Changing a nanobody against a Desulfurobacteriaceae DNA polymerase beta domain protein

The target is the DNA polymerase beta domain protein region protein from Desulfurobacteriaceae: MKGADVVRLLREKKDYLRREFGVKELLLFGSFARGDEGEESDVDLVVEFFPEYETFRNYMALKGYLEELLGRPLDLLVKGGIKRHFLTEIEKEALNV

The starting binder is a nanobody, numbered sequentially along its chain: QVQLVESGGGSVQAGGSLRLSCAASGTGFRLKAVGWFRQAPGKEREGVAALTAKYGSTYYADSVKGRFTVSLDNAKNTVYLQMNSLKPEDTALYYCAAIVRNLNTRTPSLSQWYWGQGTQVTVSA

A model of the two together, with the target as the first chain:
């Protein structure tokens, strides 16, 4: 599975993710965004929720759904929980979904 | 297999502080995420705080934001929950939970949750 495949799968579900999980923005970063992923690489995503959806229950539900959809381990980061300097580094390589 | 052992619970007056610890032991695993859950008598278990191991991203329930801090010592495989400005409604059995990846397999798999036995926190008015 390549980064382009991850982006395609997520884009196919974009409306569903927005309606069911309140996903405002979803970014792919890390090895899958850079194109240097291996068979053992985790998928790295940053999510921004609409405010009323930013809950622990919703985060866990989204993480579970996306791991099943992608069939790979997922590192799912919430935008508001990322230190500023690290978010800047992520945004330099991120692919918008 | 992974074992999670919580410690640091106890009784404290409102406004006080406690620090919970959860040691993850075992071999052949990598922590993906760790979190704290709690269950008060007569209520459903709820998530309190979580942290992703690789990037240190944190998440907190609205009821504890600004008062609780989750952190992870990767060298010790120990997650902490610093609880400040405690209120009687924080009284609960606190569980450590972890999502791990089994390093003994090369096939990608869905994450698996492991739970501790819990540590009691009691906050009196």
């Amino acid at each position: 599975m390549k980064g382009a495949d991850v982006v395609r799968l997520l884009r196919e579900k974009k409306d569903y993710l927005r309606r069911e999980f309140g996903v405002k923005e979803l970014l792919l970063f890390g090895s899958f965004a850079r194109g240097d992923e291996g068979e053992e690489s985790d998928v790295d995503l940053v999510v921004e929720f609409f405010p009323e959806y930013e809950t622990f229950r919703n985060y866990m539900a989204l993480k579970g759904y996306l791991e099943e959809l992608l069939g790979r381990p997922l590192d799912l980061l919430v935008k508001g929980g990322i230190k500023r300097h690290f978010l800047t580094e992520i945004e330099k390589e991120a692919l918008n979904v | 297999q992974v074992q999670l052992v919580e410690s640091g619970g106890g009784s404290v007056q409102a406004g006080g502080s406690l620090r919970l610890s959860c040691a993850a032991s075992g071999t052949g695993f990598r922590l993906k995420a760790v979190g704290w859950f709690r269950q008060a008598p007569g209520k459903e278990r709820e998530g309190v705080a979580a942290l992703t191991a690789k990037y240190g991203s944190t998440y907190y329930a609205d009821s504890v934001k600004g008062r609780f801090t989750v952190s992870l010592d990767n060298a010790k495989n120990t997650v902490y929950l610093q609880m400040n400005s405690l209120k009687p409604e924080d009284t609960a059995l606190y569980y450590c939970a972890a999502i791990v990846r089994n390093l003994n397999t090369r096939t990608p798999s869905l994450s698996q949750w492991y739970w501790g036995q819990g540590t009691q926190v009691t906050v009196s008015a």

All structures and binding effects described here are computed predictions, and none is measured.

What happens when the binder takes Y55I and S57Y together in CDR2? The starting design has no reliable placement on the target, so the old residues have no known partners. The pair is predicted to be harmful and is dropped. The placement stays uncertain, so contacts cannot explain why.

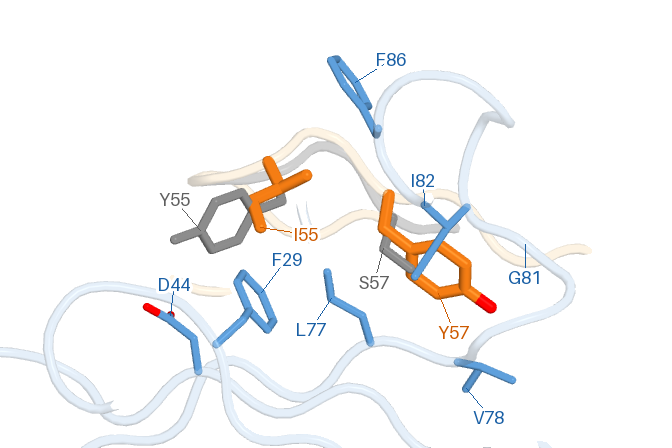
Y55I and S57Y are shown with target Phe29, Asp44, Leu77 and Phe86, with old side chains gray, new ones orange and target residues blue. Throughout, dashed lines are the polar contacts of just the one model drawn; the text goes by what most predictions agree on, which may be fewer bonds.

What about S57K in CDR2 with R101V in CDR3? The prediction is that this pair is harmful, and it is set aside. Neither version docks convincingly, and neither change can be singled out.

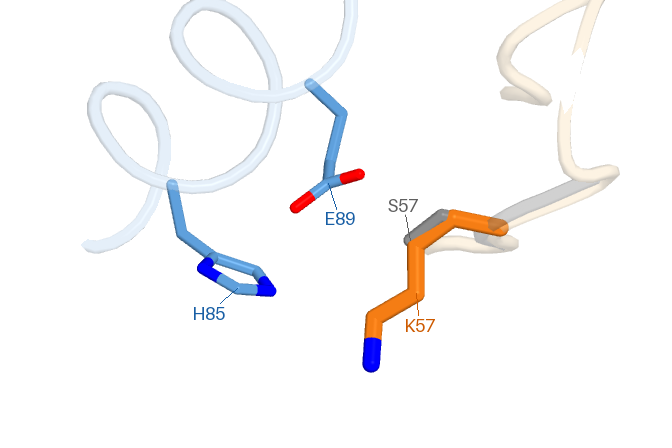
S57K is shown near target His85 and Glu89, with the old binder laid onto the new pose.

Does S109T, which adds a methyl group in CDR3, matter? It is predicted to be harmless but brings no gain. There is still no trustworthy pose, and the starting design stays.

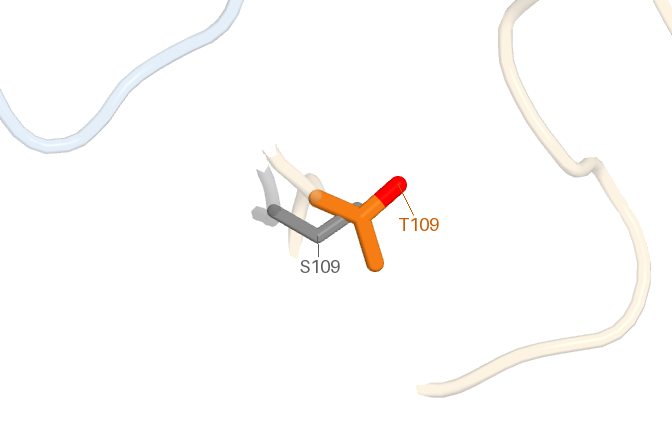
S109T is shown with no target residue close enough to draw.

How does Y59H, a smaller ring in CDR2, fare? Its predicted effect is neutral, with the binder's position unresolved before and after. The binder keeps Tyr59.

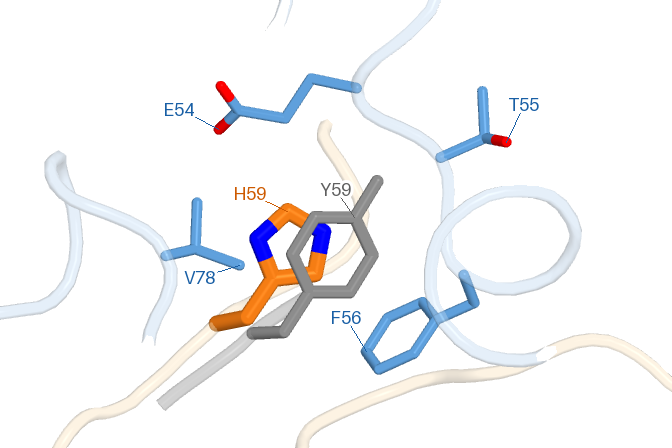
Y59H is shown with target Glu54, Thr55, Phe56 and Val78.

What comes of I99E, which replaces a hydrophobic CDR3 residue of unknown contacts with an acid? It is predicted to be very helpful, and this becomes the best design so far. The binder now has a credible pose, in which its Glu99 rests against target Lys63 and forms a salt bridge with it. That pairing probably helps settle the binder, despite the like charge of target Glu67 nearby.

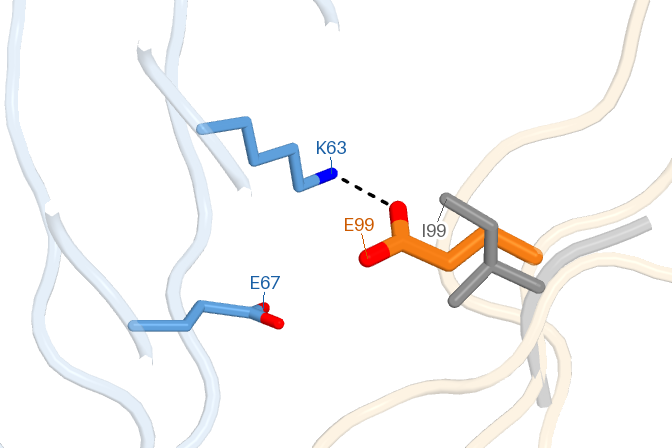
I99E is shown with target Lys63 and Glu67.

With Glu99 carried forward, what does S57R do where binder Ser57 lies against target Leu77? It is predicted to be very harmful and is discarded. The pose becomes unreliable again. A long side chain may not fit here, which would agree with the earlier designs carrying tyrosine or lysine, although each had a second change.

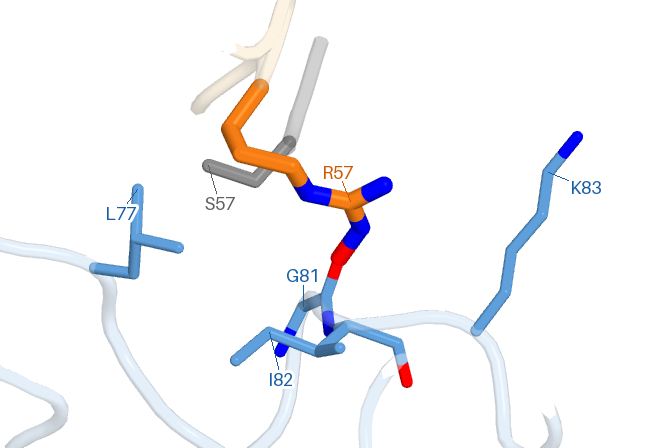
S57R is shown with target Leu77, Gly81, Ile82 and Lys83.

What follows from K54P in CDR2, where binder Lys54 forms a salt bridge with target Asp44? A strongly harmful effect is predicted, so lysine stays. The binder no longer has a dependable placement. Proline removes the positive charge and restricts the backbone, and both may contribute.

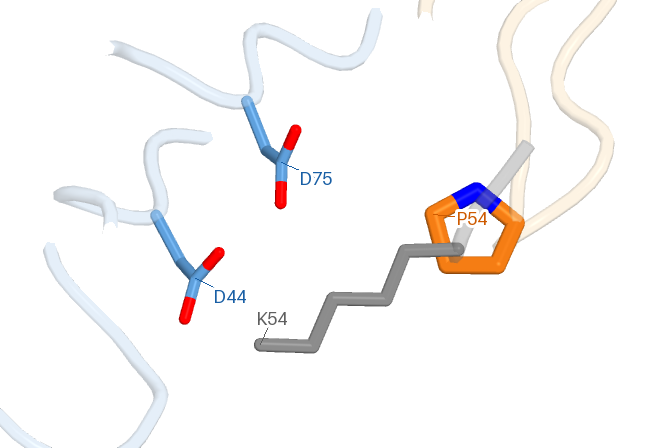
K54P is shown with target Asp44 and Asp75.

And if K54F replaces that same partner of target Asp44 with an aromatic ring? This is predicted to be harmful, though less so than proline, and is not kept. Phe54 finds no lasting partner. Elsewhere, binder Tyr59 gains a hydrogen bond to the backbone of target Phe56, but binder Arg30 loses its salt bridge to target Asp42 and Glu99 its packing against target Lys63. Both replacements suggest that this acidic spot prefers a positive charge.

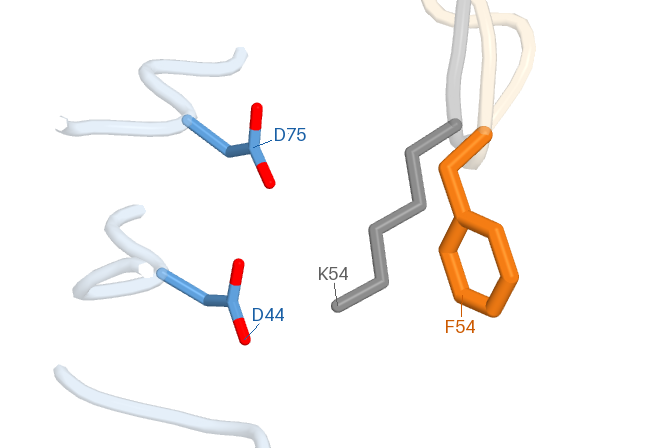
K54F is shown with target Asp44 and Asp75.

How does K32H in CDR1 turn out? Binder Lys32 forms salt bridges with target Asp42 and Asp75 and a hydrogen bond to the backbone of Leu74. The change is predicted to be harmful and is left behind. His32 keeps that backbone bond, hydrogen bonds to Asp42 and touches target Pro73, but makes neither salt bridge. Binder Tyr59 gains contacts, while Glu99 and Leu110 lose some packing. A mostly uncharged histidine probably suits this acidic patch less well.

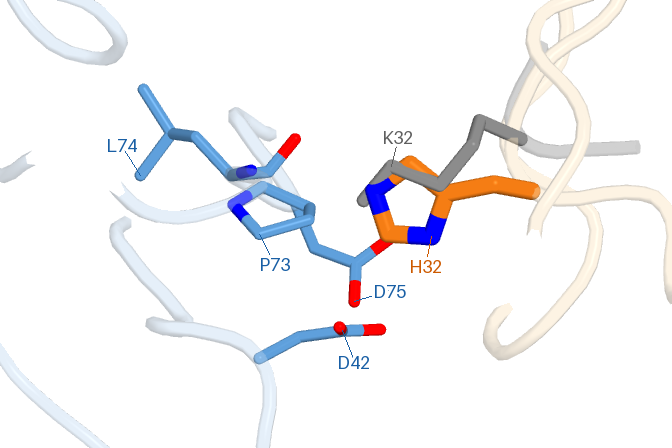
K32H is shown with target Asp42, Pro73, Leu74 and Asp75.

What does T52M do in CDR2, where binder Thr52 only grazes target Leu76? It is predicted to be harmless, with no advantage, and threonine stays. Met52 reaches target Leu77, and binder Lys54 adds a salt bridge to target Asp75. Why these additions bring no benefit is unclear.

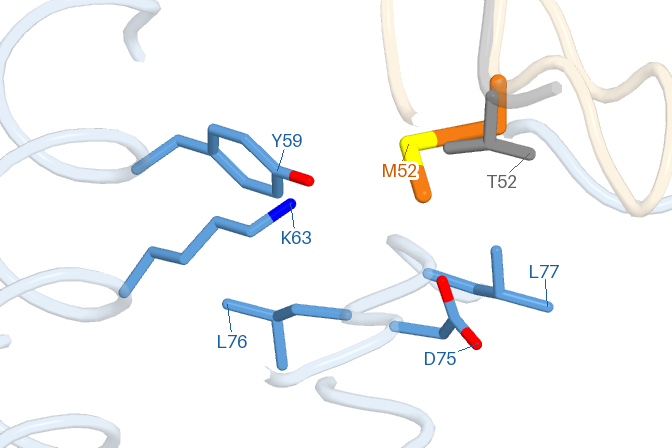
T52M is shown with target Tyr59, Lys63, Asp75, Leu76 and Leu77.

What is the effect of A50W in CDR2, where binder Ala50 sits against target Phe56? Tryptophan is predicted to be helpful and joins Glu99 in the best design so far. Its ring spreads across target Phe56, Tyr59 and Met60, probably covering a hydrophobic surface that alanine is too small to fill. Binder Tyr59 also gains contacts with target Thr55 and Tyr59, and binder Lys32 with target Pro73, while binder Glu99 and Leu110 give up some packing.

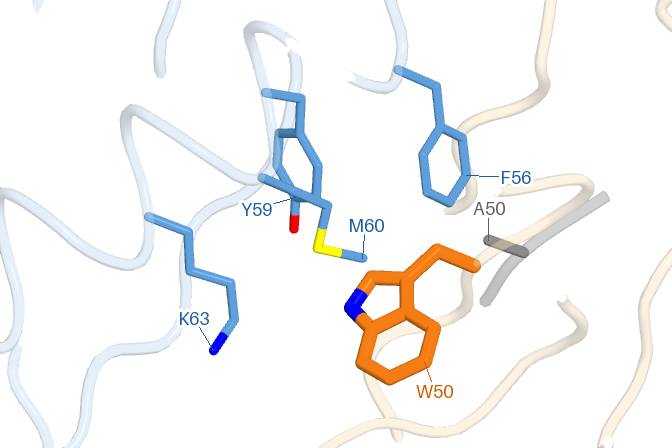
A50W is shown with target Phe56, Tyr59, Met60 and Lys63.

What if Y59Q and E99R are made together? Binder Tyr59 hydrogen bonds to the backbone of target Glu54 and Thr55 and nestles against target Phe56, Tyr59 and Val78, while binder Glu99 pairs with target Lys63. The combination is predicted to be very harmful and is rejected. Gln59 merely brushes the target, Arg99 pairs with target Glu67 instead, and binder Lys32 loses its hold on target Pro73 and Leu74. Losing the aromatic ring is a plausible cause, but its effect cannot be separated from the charge reversal.

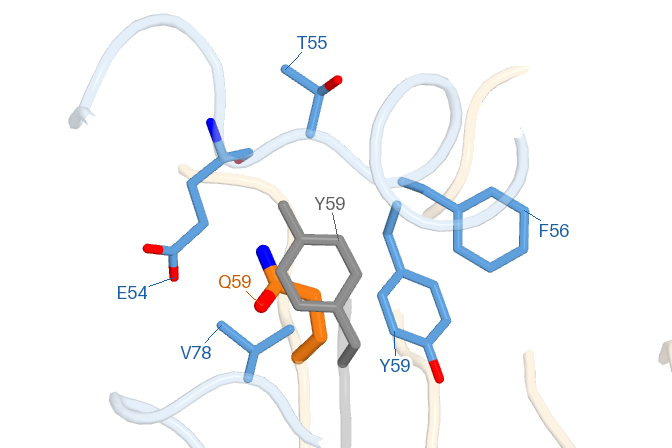
Y59Q is shown with target Glu54, Thr55, Phe56, Tyr59 and Val78.

How do T58Q in CDR2 and L110Q in CDR3 fare? Binder Thr58 shares a backbone-to-backbone hydrogen bond with target Gly81, and binder Leu110 leans on target Glu67 and Gly71. The predicted result is neutral, and neither change is kept. Gln58 preserves the bond, which needs no particular side chain, and Gln110 touches Glu67 and hydrogen bonds to its backbone. Gains and losses elsewhere may cancel, as when binder Trp50 picks up target Thr55 but leaves Met60.

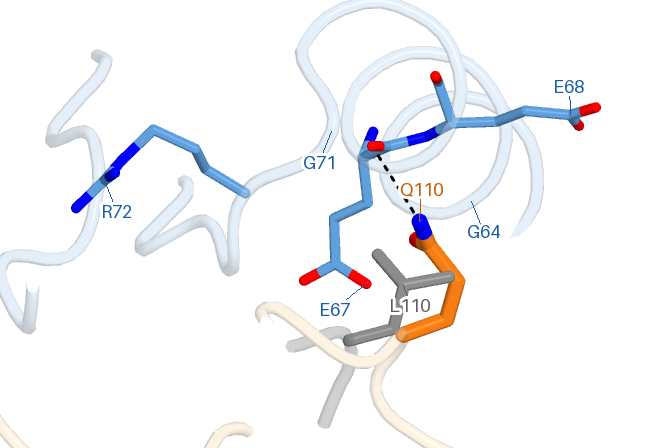
L110Q is shown with target Gly64, Glu67, Glu68, Gly71 and Arg72.

What does K32R bring, given that binder Lys32 contacts target Asp42, Pro73, Leu74 and Asp75? Arginine is predicted to be harmless but no better, so the best design so far is unchanged. It keeps the Asp42 salt bridge and the Pro73 contact, while losing the links to Asp75 and Leu74. Set beside histidine, this suggests that positive charge matters more than the exact partners.

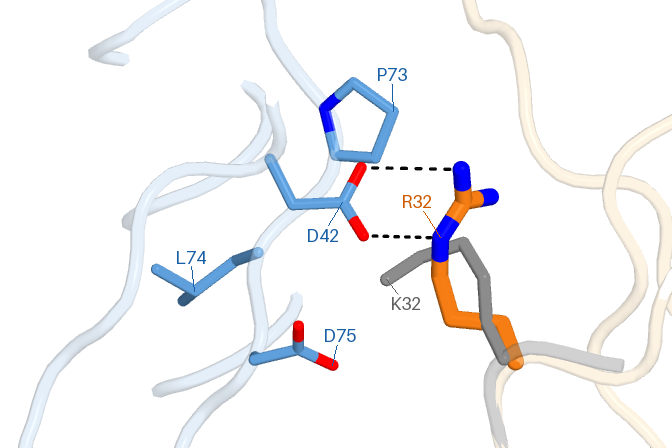
K32R is shown with target Asp42, Pro73, Leu74 and Asp75.

Does T107K in CDR3 make a difference, when binder Thr107 has no consistent contact with the target? It is predicted to be harmless, without benefit, and is not adopted. Lys107 finds no regular partner either, which likely explains the indifference.

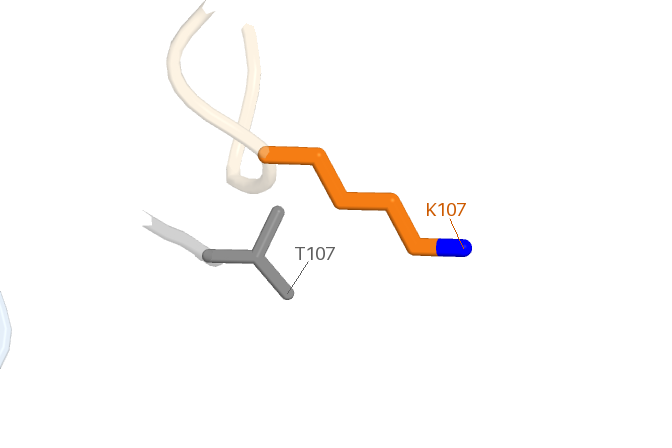
T107K is shown with no target residue near enough to draw.

What happens when K32R is paired with T52V? Binder Lys32 bridges target Asp42 and Asp75 and contacts Pro73 and Leu74, while binder Thr52 only skims target Tyr59, Leu76 and Leu77. Together the changes are predicted to be helpful, and both are kept. Val52 presses against target Asp75 and Leu77. Arg32 retains the lysine's partners and adds a salt bridge to target Glu67, though it nears the like charge of target Lys63, and binder Arg101 loses packing against target Glu40. Since K32R alone is neutral, valine seems to make the difference, either through its own fit or by helping arginine settle.

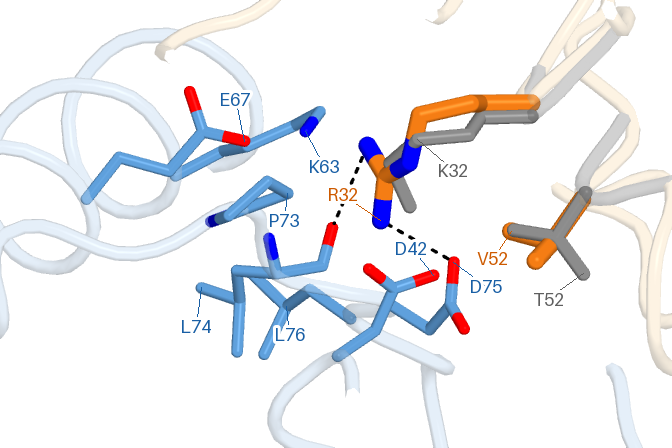
K32R and T52V are shown with target Asp42, Lys63, Glu67, Pro73, Leu74, Asp75 and Leu76.

Which design is best overall? It carries K32R, A50W, T52V and I99E, has a confidently modelled interface and is predicted to be far better than the start: QVQLVESGGGSVQAGGSLRLSCAASGTGFRLRAVGWFRQAPGKEREGVAWLVAKYGSTYYADSVKGRFTVSLDNAKNTVYLQMNSLKPEDTALYYCAAEVRNLNTRTPSLSQWYWGQGTQVTVSA

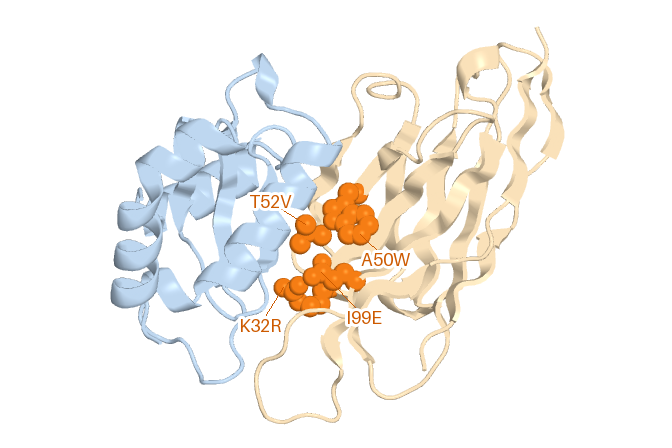
The whole final complex shows the target in pale blue and the binder in pale orange, with side chains that differ from the start as orange spheres.

What does this target want from a binder? The predictions favor matched charges: an acid at binder position 99 for target Lys63, and positive side chains at 32, 54 and 101 for the acidic surface of target Glu40, Asp42, Asp44 and Asp75. They also favor aromatic cover around target Phe56, Tyr59 and Met60, supplied by binder Trp50 and Tyr59 along with Phe37 and Trp113. Near target Leu77, the preferred binder has a compact hydrophobic Val52 (tested only with Arg32), a small Ser57, and Tyr55, which also hydrogen bonds to target Asp44.

The predictions argue against long side chains at binder position 57, proline or phenylalanine at 54, histidine at 32, and removing the ring at 59 while reversing the charge at 99. The changes tried at 58, 107, 109 and 110 appear tolerated but offer no predicted gain.